# Minibinder variants against a RelE/ParE family toxin

The target was a bacterial type II toxin-antitoxin system RelE/ParE family toxin.

Target sequence: MAHRVDWRPPAIEDMRALFEYLLEHASLWDAENVTEQVLRSTDRLAEFPRLYEADPRYGDGVRRVSVAGQNLLYEVDDQAQTVNILAVVGQRQQPRLRN

Starting binder sequence: MTPEEKRQAFKARNEERARQREALGLSMTPVLLVSMMLDVAERIIREARARGGRYRPERKEFLGEFFEAIEENLEAIEREIEEEAAAQAEEAGQ

The predicted pose of the binder on its target:
């Protein structure tokens, strides 16, 4: 039973900001490599939506993937059969609270 | 080709590959990465237009680097599409 992975606009903007940050402070290779790792971390969520643990710090129902120095935040919507990617935040940043 | 013409050509190519990947059931991750790279290229081009059409040397160099990376990513995307299409055709032709 597969879910669709849906990247919400704020998460897309987080990824763009991450890419630009790495480009300015590291390299094109790092920008590509880190960004790709974060994006690919959602590949298994289509089949295993609850693969990663819920993290109440980010709100009810929000789950967290730790990848490449980032916290990828998502939720599962079983009625829509989607995994909604909500945000990508650096592990050295303050958590972005939904509430 | 101007940088904007190159960007538009890459964008059209990426959009076509996105449709092909979806049809084959392949991950959309690589086309999303290219899309983000194209968005950065657009910002650089827009900044140059705001400066009277002149690029700073370091921005022009970065933009060239981006286009090379985009080409490499699209070539890999296309290779994966061809490999998956061939694999599915062989399974169907058993």

All structures and binding outcomes here were predicted by a computer model, and none was measured.

## Trial 1

The starting design, the first template, received M36->Q/V40->L/R43->H/R59->P. On binder helix 2, M36 had packed against target M15, R16, T35 and L39, V40 against F19, and R43 had paired with E20. On helix 3, R59 had grazed target E24.

The modelled interaction became much weaker, with no reliable pose. Lost hydrophobic packing or a lost salt bridge could have been responsible, but the four mutations could not be separated.

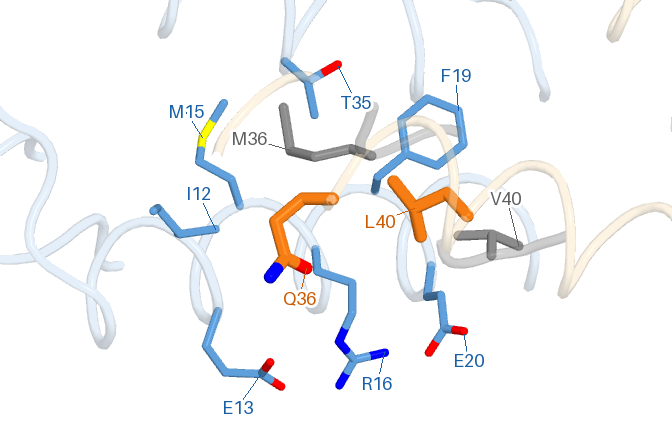
M36->Q/V40->L near target M15, R16, F19 and E20, with old side chains gray, new ones orange and target residues blue. Only one of the repeated predictions is pictured each time, with dashes for its possible hydrogen bonds; the text follows the consensus of the predictions, so the two can differ.

## Trial 2

Next came S27->K/M37->R/R43->Y/E65->M. The binder's loop residue S27 had hydrogen-bonded to target D43, while M37 had lain against target F19 and E32, R43 had paired with target E20, and E65 had touched target L28.

The predicted effect was strongly negative, and the binder's placement became uncertain. Polar and packing contacts changed together, so no single cause stood out.

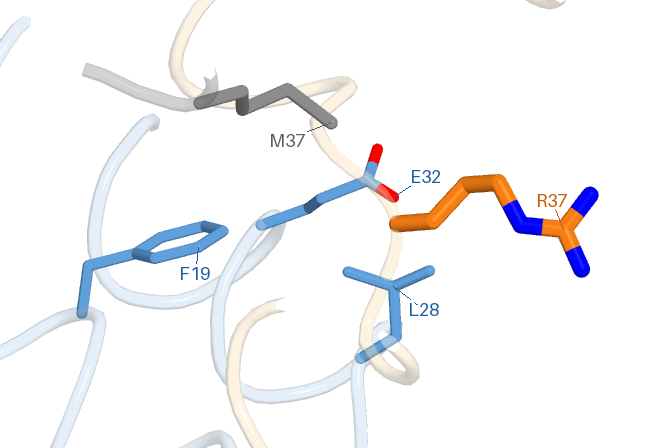
M37->R, overlaid on the template's pose, with target F19, L28 and E32.

## Trial 3

L33->D replaced a leucine on binder helix 2 that had rested on target T35.

The interaction weakened sharply in the model, and no trustworthy pose emerged. Burying a carboxylate without a partner was probably too costly, especially near the target's acidic E32 and E36.

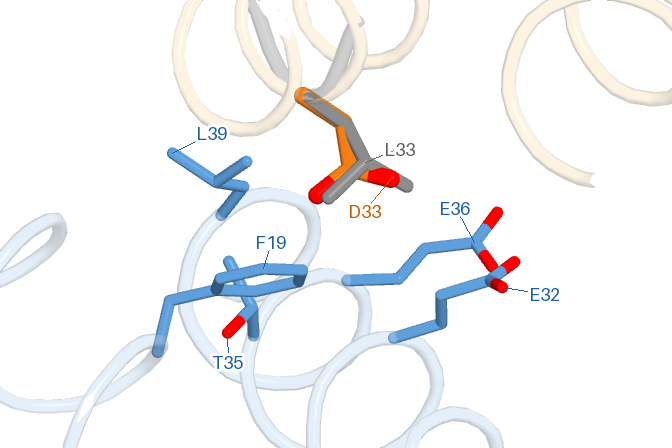
L33->D on the template's pose, near target E32, T35 and E36.

## Trial 4

M36->R exchanged the binder methionine lying among target M15, R16, T35 and L39 for arginine.

This had a large negative predicted effect and left the complex poorly defined. The mostly nonpolar site likely disfavored a charge, and target R16 may have repelled it.

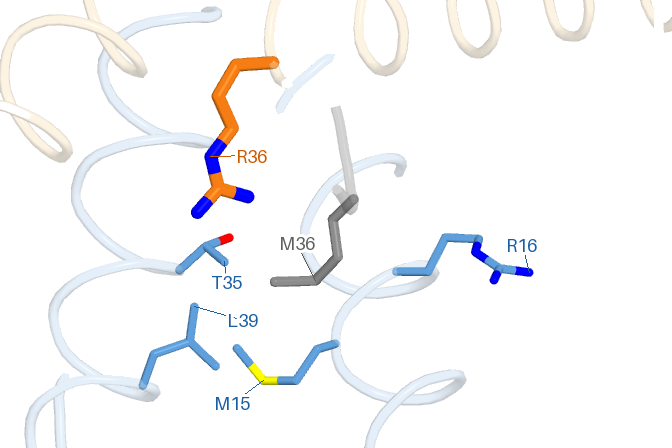
M36->R on the template's pose, among target M15, R16, T35 and L39.

## Trial 5

M36->F replaced the same methionine, again facing target M15, R16, T35 and L39.

The modelled interaction grew stronger, and this variant became the template. The ring kept target M15, R16 and T35 and traded L39 for F19, while binder E65 stopped packing against target L28. A rigid aromatic side chain probably filled this hydrophobic site better than flexible methionine.

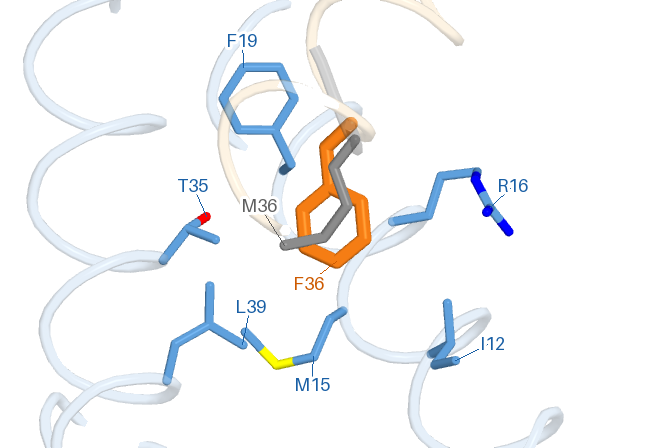
M36->F with target M15, R16, F19, T35 and L39.

## Trial 6

T29->N/L32->Y/R43->H/R59->Y followed. Binder T29 had packed against target L39 and R40 and hydrogen-bonded to the L39 backbone. Binder L32 had also touched target L39, R43 had paired with target E20, and R59 had lacked a steady partner.

The predicted effect was heavily negative. N29 still touched target L39 but lacked the hydrogen bond, Y32 and H43 only brushed the target, and Y59 stayed unengaged. Binder L33, F36 and M37 also lost packing, suggesting that the combination unsettled helix 2.

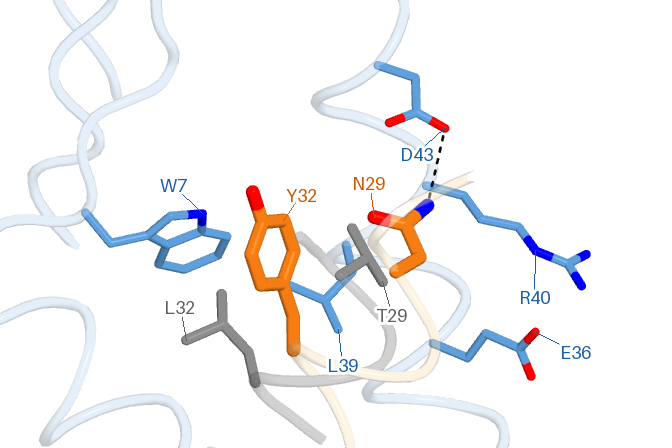
T29->N/L32->Y near target W7, L39, R40 and D43.

## Trial 7

F62->L changed a phenylalanine on binder helix 3 that had leaned on target L23.

The predicted effect was positive, and L62 joined F36 in the template. The leucine only skimmed target L23, and binder D39 and V40 lost packing against target R16 and E20, respectively. These contacts did not explain the gain.

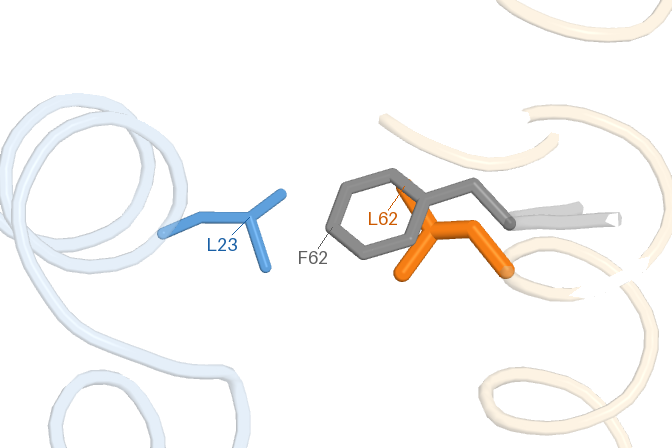
F62->L beside target L23.

## Trial 8

T29->L replaced the binder threonine that had touched target L39 and R40 and hydrogen-bonded to the L39 backbone.

A far weaker modelled interaction resulted, without a dependable pose. Leucine's side chain cannot form a hydrogen bond, so this position may have needed a polar anchor as well as packing.

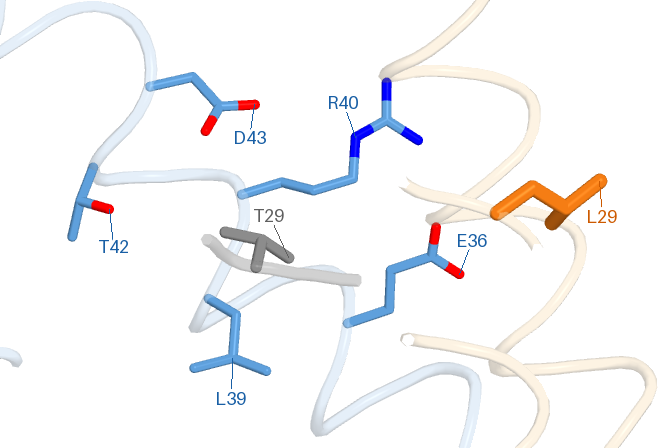
T29->L on the template's pose, near target L39, R40 and D43.

## Trial 9

A69->Y put tyrosine on binder helix 3, where alanine had only just reached target E32.

The effect was predicted to be strongly negative, and the binder could not be placed with confidence. There may have been too little room for the ring.

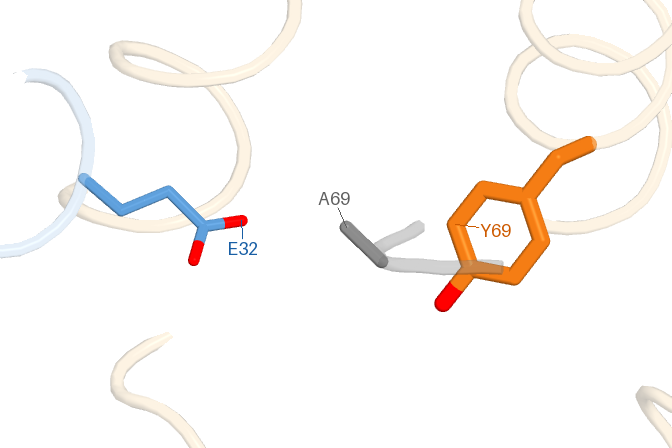
A69->Y, overlaid on the template's pose, beside target E32.

## Trial 10

D39->W replaced the aspartate on binder helix 2 that had formed a salt bridge with target R16.

The modelled interaction weakened greatly, and the pose was unreliable. Tryptophan can stack on arginine, but that apparently could not substitute for the charge pair.

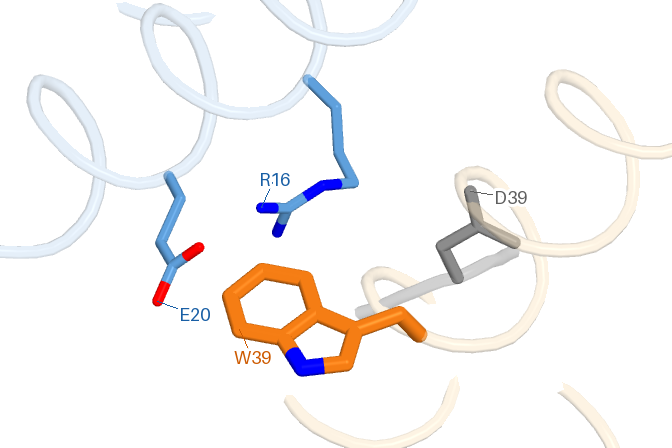
D39->W with target R16 and E20.

## Trial 11

E65->D shortened a glutamate on binder helix 3 that by then only grazed target L28.

The predicted effect was large and negative, with no convincing pose. So slight a contact did not account for this, although aspartate's lower helix propensity may have contributed.

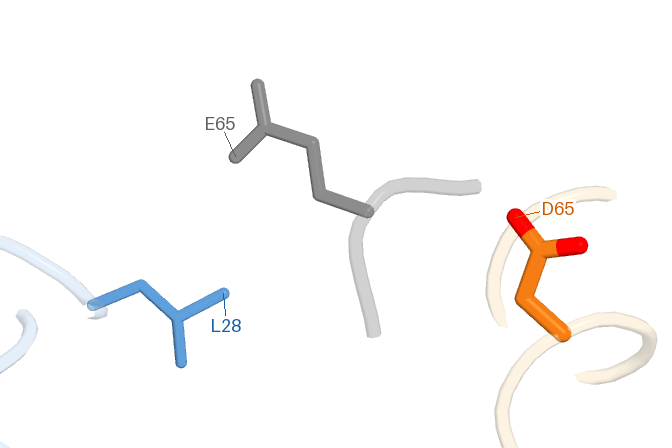
E65->D on the template's pose, beside target L28.

## Trial 12

L33->S returned to the binder leucine, which in this template lay against target F19 and T35.

The interaction came out much weaker in the model. Serine merely brushed target L39, binder T29 lost its hydrogen bond, and binder F36 came away from target T35. Leucine's nonpolar bulk probably helped seat its neighbors.

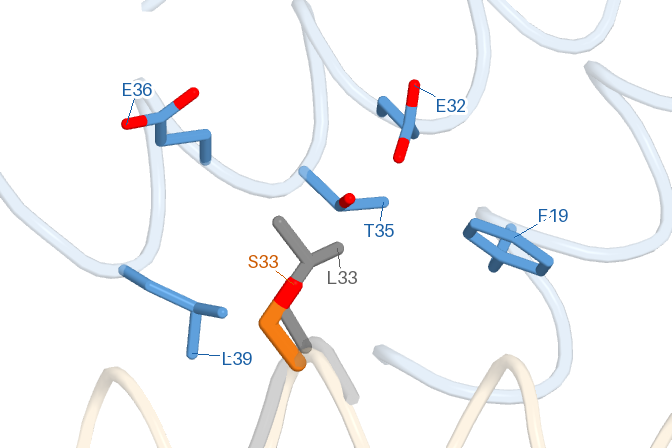
L33->S near target F19, T35 and L39.

## Trial 13

L33->F put an aromatic ring in place of that leucine against target F19 and T35.

Again the predicted effect was strongly negative, this time without a well-defined complex. Taken with the aspartate and serine results, this suggested that the site required leucine's size and shape as well as its hydrophobicity.

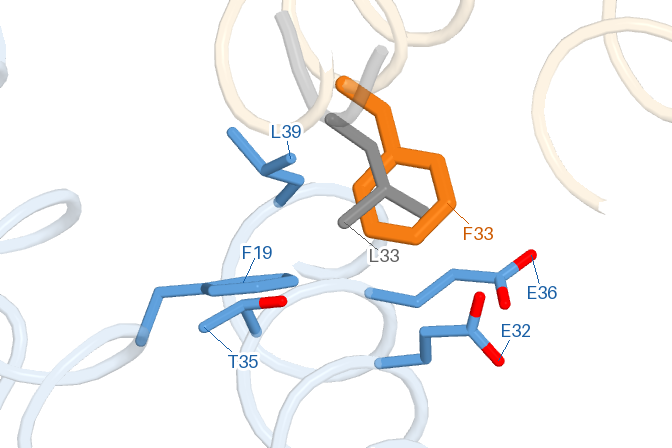
L33->F among target F19, E32, T35 and E36.

## Trial 14

This trial combined L33->Y/F36->W/R43->Y/E65->D. Binder L33 and F36 had shared target F19 and T35, with F36 also reaching I12, M15 and R16. Binder R43 had paired with target E20, and E65 had skimmed target L28.

The modelled interaction was far weaker and its geometry uncertain. E65->D and a ring at binder position 33 had each been unfavorable alone, so W36 and Y43 could not be judged individually.

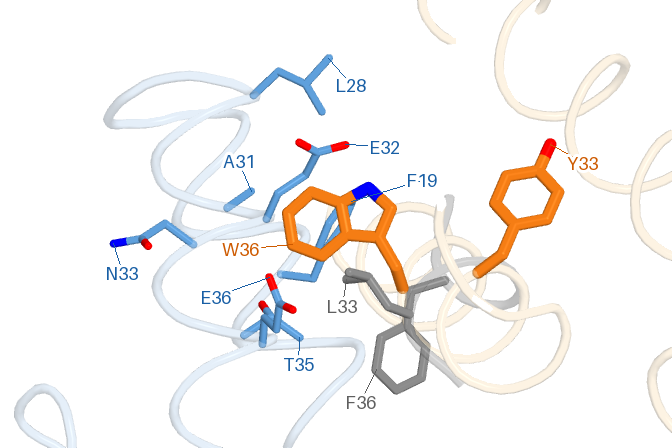
L33->Y/F36->W on the template's pose, near target F19, E32 and T35.

## Trial 15

F66->L altered a phenylalanine on binder helix 3 that had contacted target F19, L23 and L28.

The modelled interaction became much stronger, and L66 entered the template. Leucine retained only target L28, but binder V40 gained packing against target E20, and binder L62 against target L23. The smaller side chain may have let both helices settle closer.

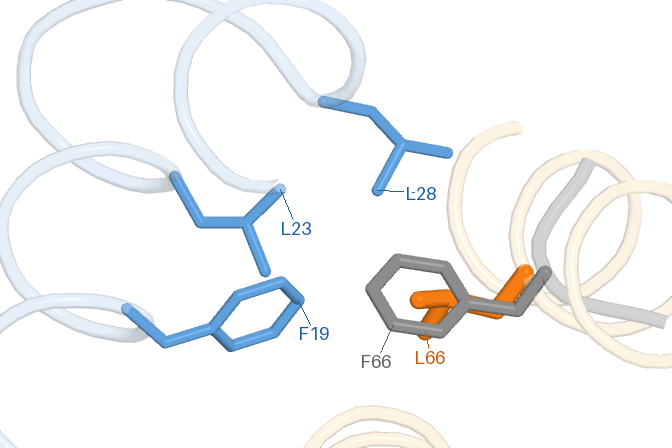
F66->L with target F19, L23 and L28.

## Trial 16

M37->R, now made alone, replaced the binder methionine spanning target F19 and E32.

The predicted effect was sharply negative. Arginine formed a salt bridge with target E32 but left F19. Binder L33 shifted from target F19 and T35 to E36 and L39, and binder T29 lost its hydrogen bond. The new charge pair apparently did not repay the disturbed packing.

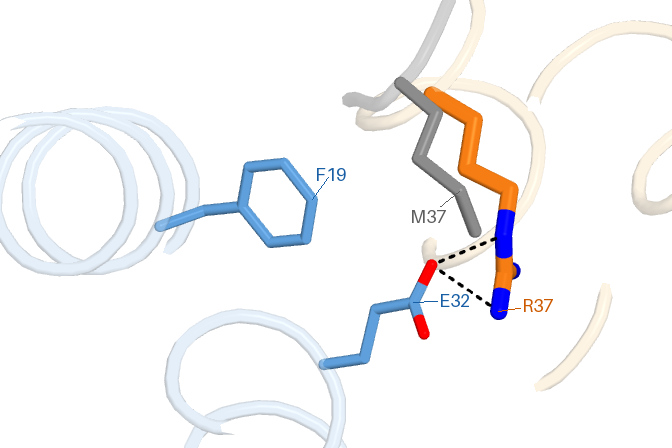
M37->R beside target F19 and E32.

## Trial 17

F36->S exchanged the binder ring lying against target I12, M15, R16, F19 and T35 for serine.

This greatly weakened the modelled interaction. Serine made only glancing contact with target M15, R16 and F19. Binder L66 reached target F19, but binder S27 and T29 lost their hydrogen bonds. The central hydrophobic site was probably left underfilled.

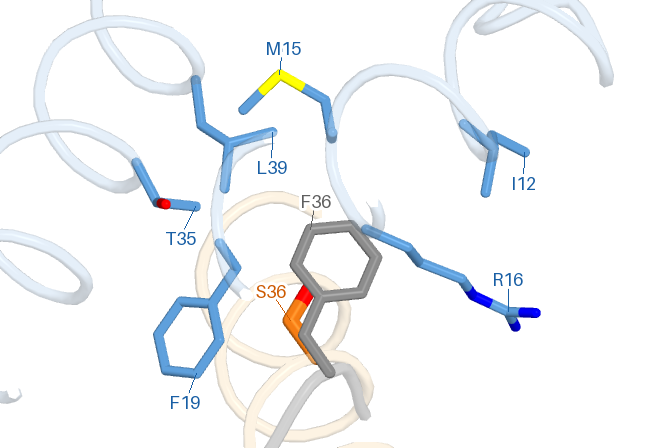
F36->S among target I12, M15, R16, F19 and T35.

## Trial 18

The template received T29->W/L32->F/V40->A/E72->R. Binder T29 had touched target L39 and R40 and hydrogen-bonded to the L39 backbone. Binder L32 had contacted target W7, I12 and L39, V40 had met target F19, E20 and L23, and E72 had lacked a stable partner.

The predicted effect was positive, and all four mutations were kept. W29 lay across target E36, L39, R40 and D43 and hydrogen-bonded to D43, which binder S27 released. F32 packed against target W7 and I12, while A40 only brushed F19 and L23. Binder R72 and R59 gained salt bridges with target E32 and E24, respectively. Broader packing at W29 and better charge matching plausibly helped, but no mutation was isolated.

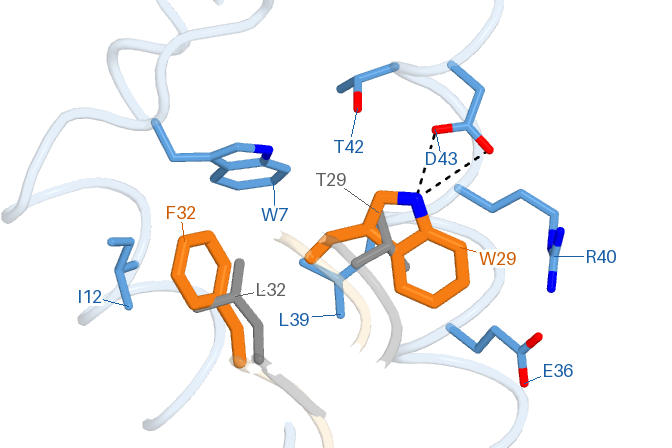
T29->W/L32->F near target W7, I12, L39, R40 and D43.

## The final design and what the target favored

The trial 18 variant ranked best overall, with a confidently modelled interface and a predicted interaction far stronger than the starting design's. It carried T29->W/L32->F/M36->F/V40->A/F62->L/F66->L/E72->R.

Final binder sequence: MTPEEKRQAFKARNEERARQREALGLSMWPVFLVSFMLDAAERIIREARARGGRYRPERKELLGELFEAIERNLEAIEREIEEEAAAQAEEAGQ

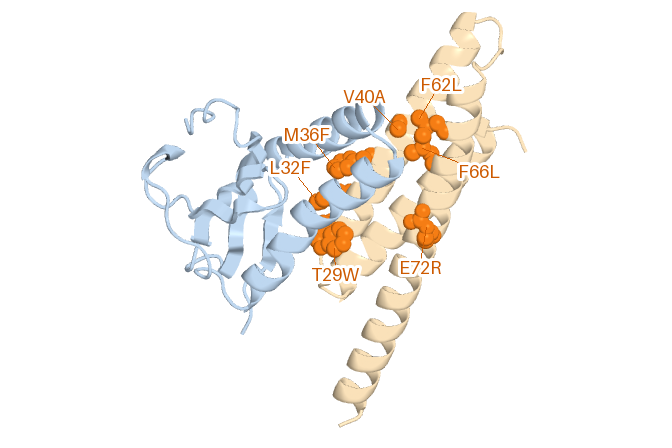
The final complex, with the target pale blue, the binder pale orange and side chains that differ from the start as orange spheres.

The predictions favored a hydrophobic center on binder helix 2, with F36, L33 and M37 gathered around target F19. Phenylalanine did best at position 36, while position 33 tolerated none of the replacements tried for leucine. Position 29 seemed to need both packing and a hydrogen bond, supplied by threonine or, in the combination that included F32, by tryptophan. On helix 3, leucine was preferred to phenylalanine at positions 62 and 66, facing target L23 and L28.

Around this center, the best model matched charges: binder D39, R43, R59 and R72 paired with target R16, E20, E24 and E32, respectively, and binder N73 hydrogen-bonded to target E32. The predictions argued against leucine at binder position 29, tryptophan at 39, aspartate at 65 and tyrosine at 69. Most consistently, they disfavored charged or small polar residues in the hydrophobic center, even where a salt bridge could form.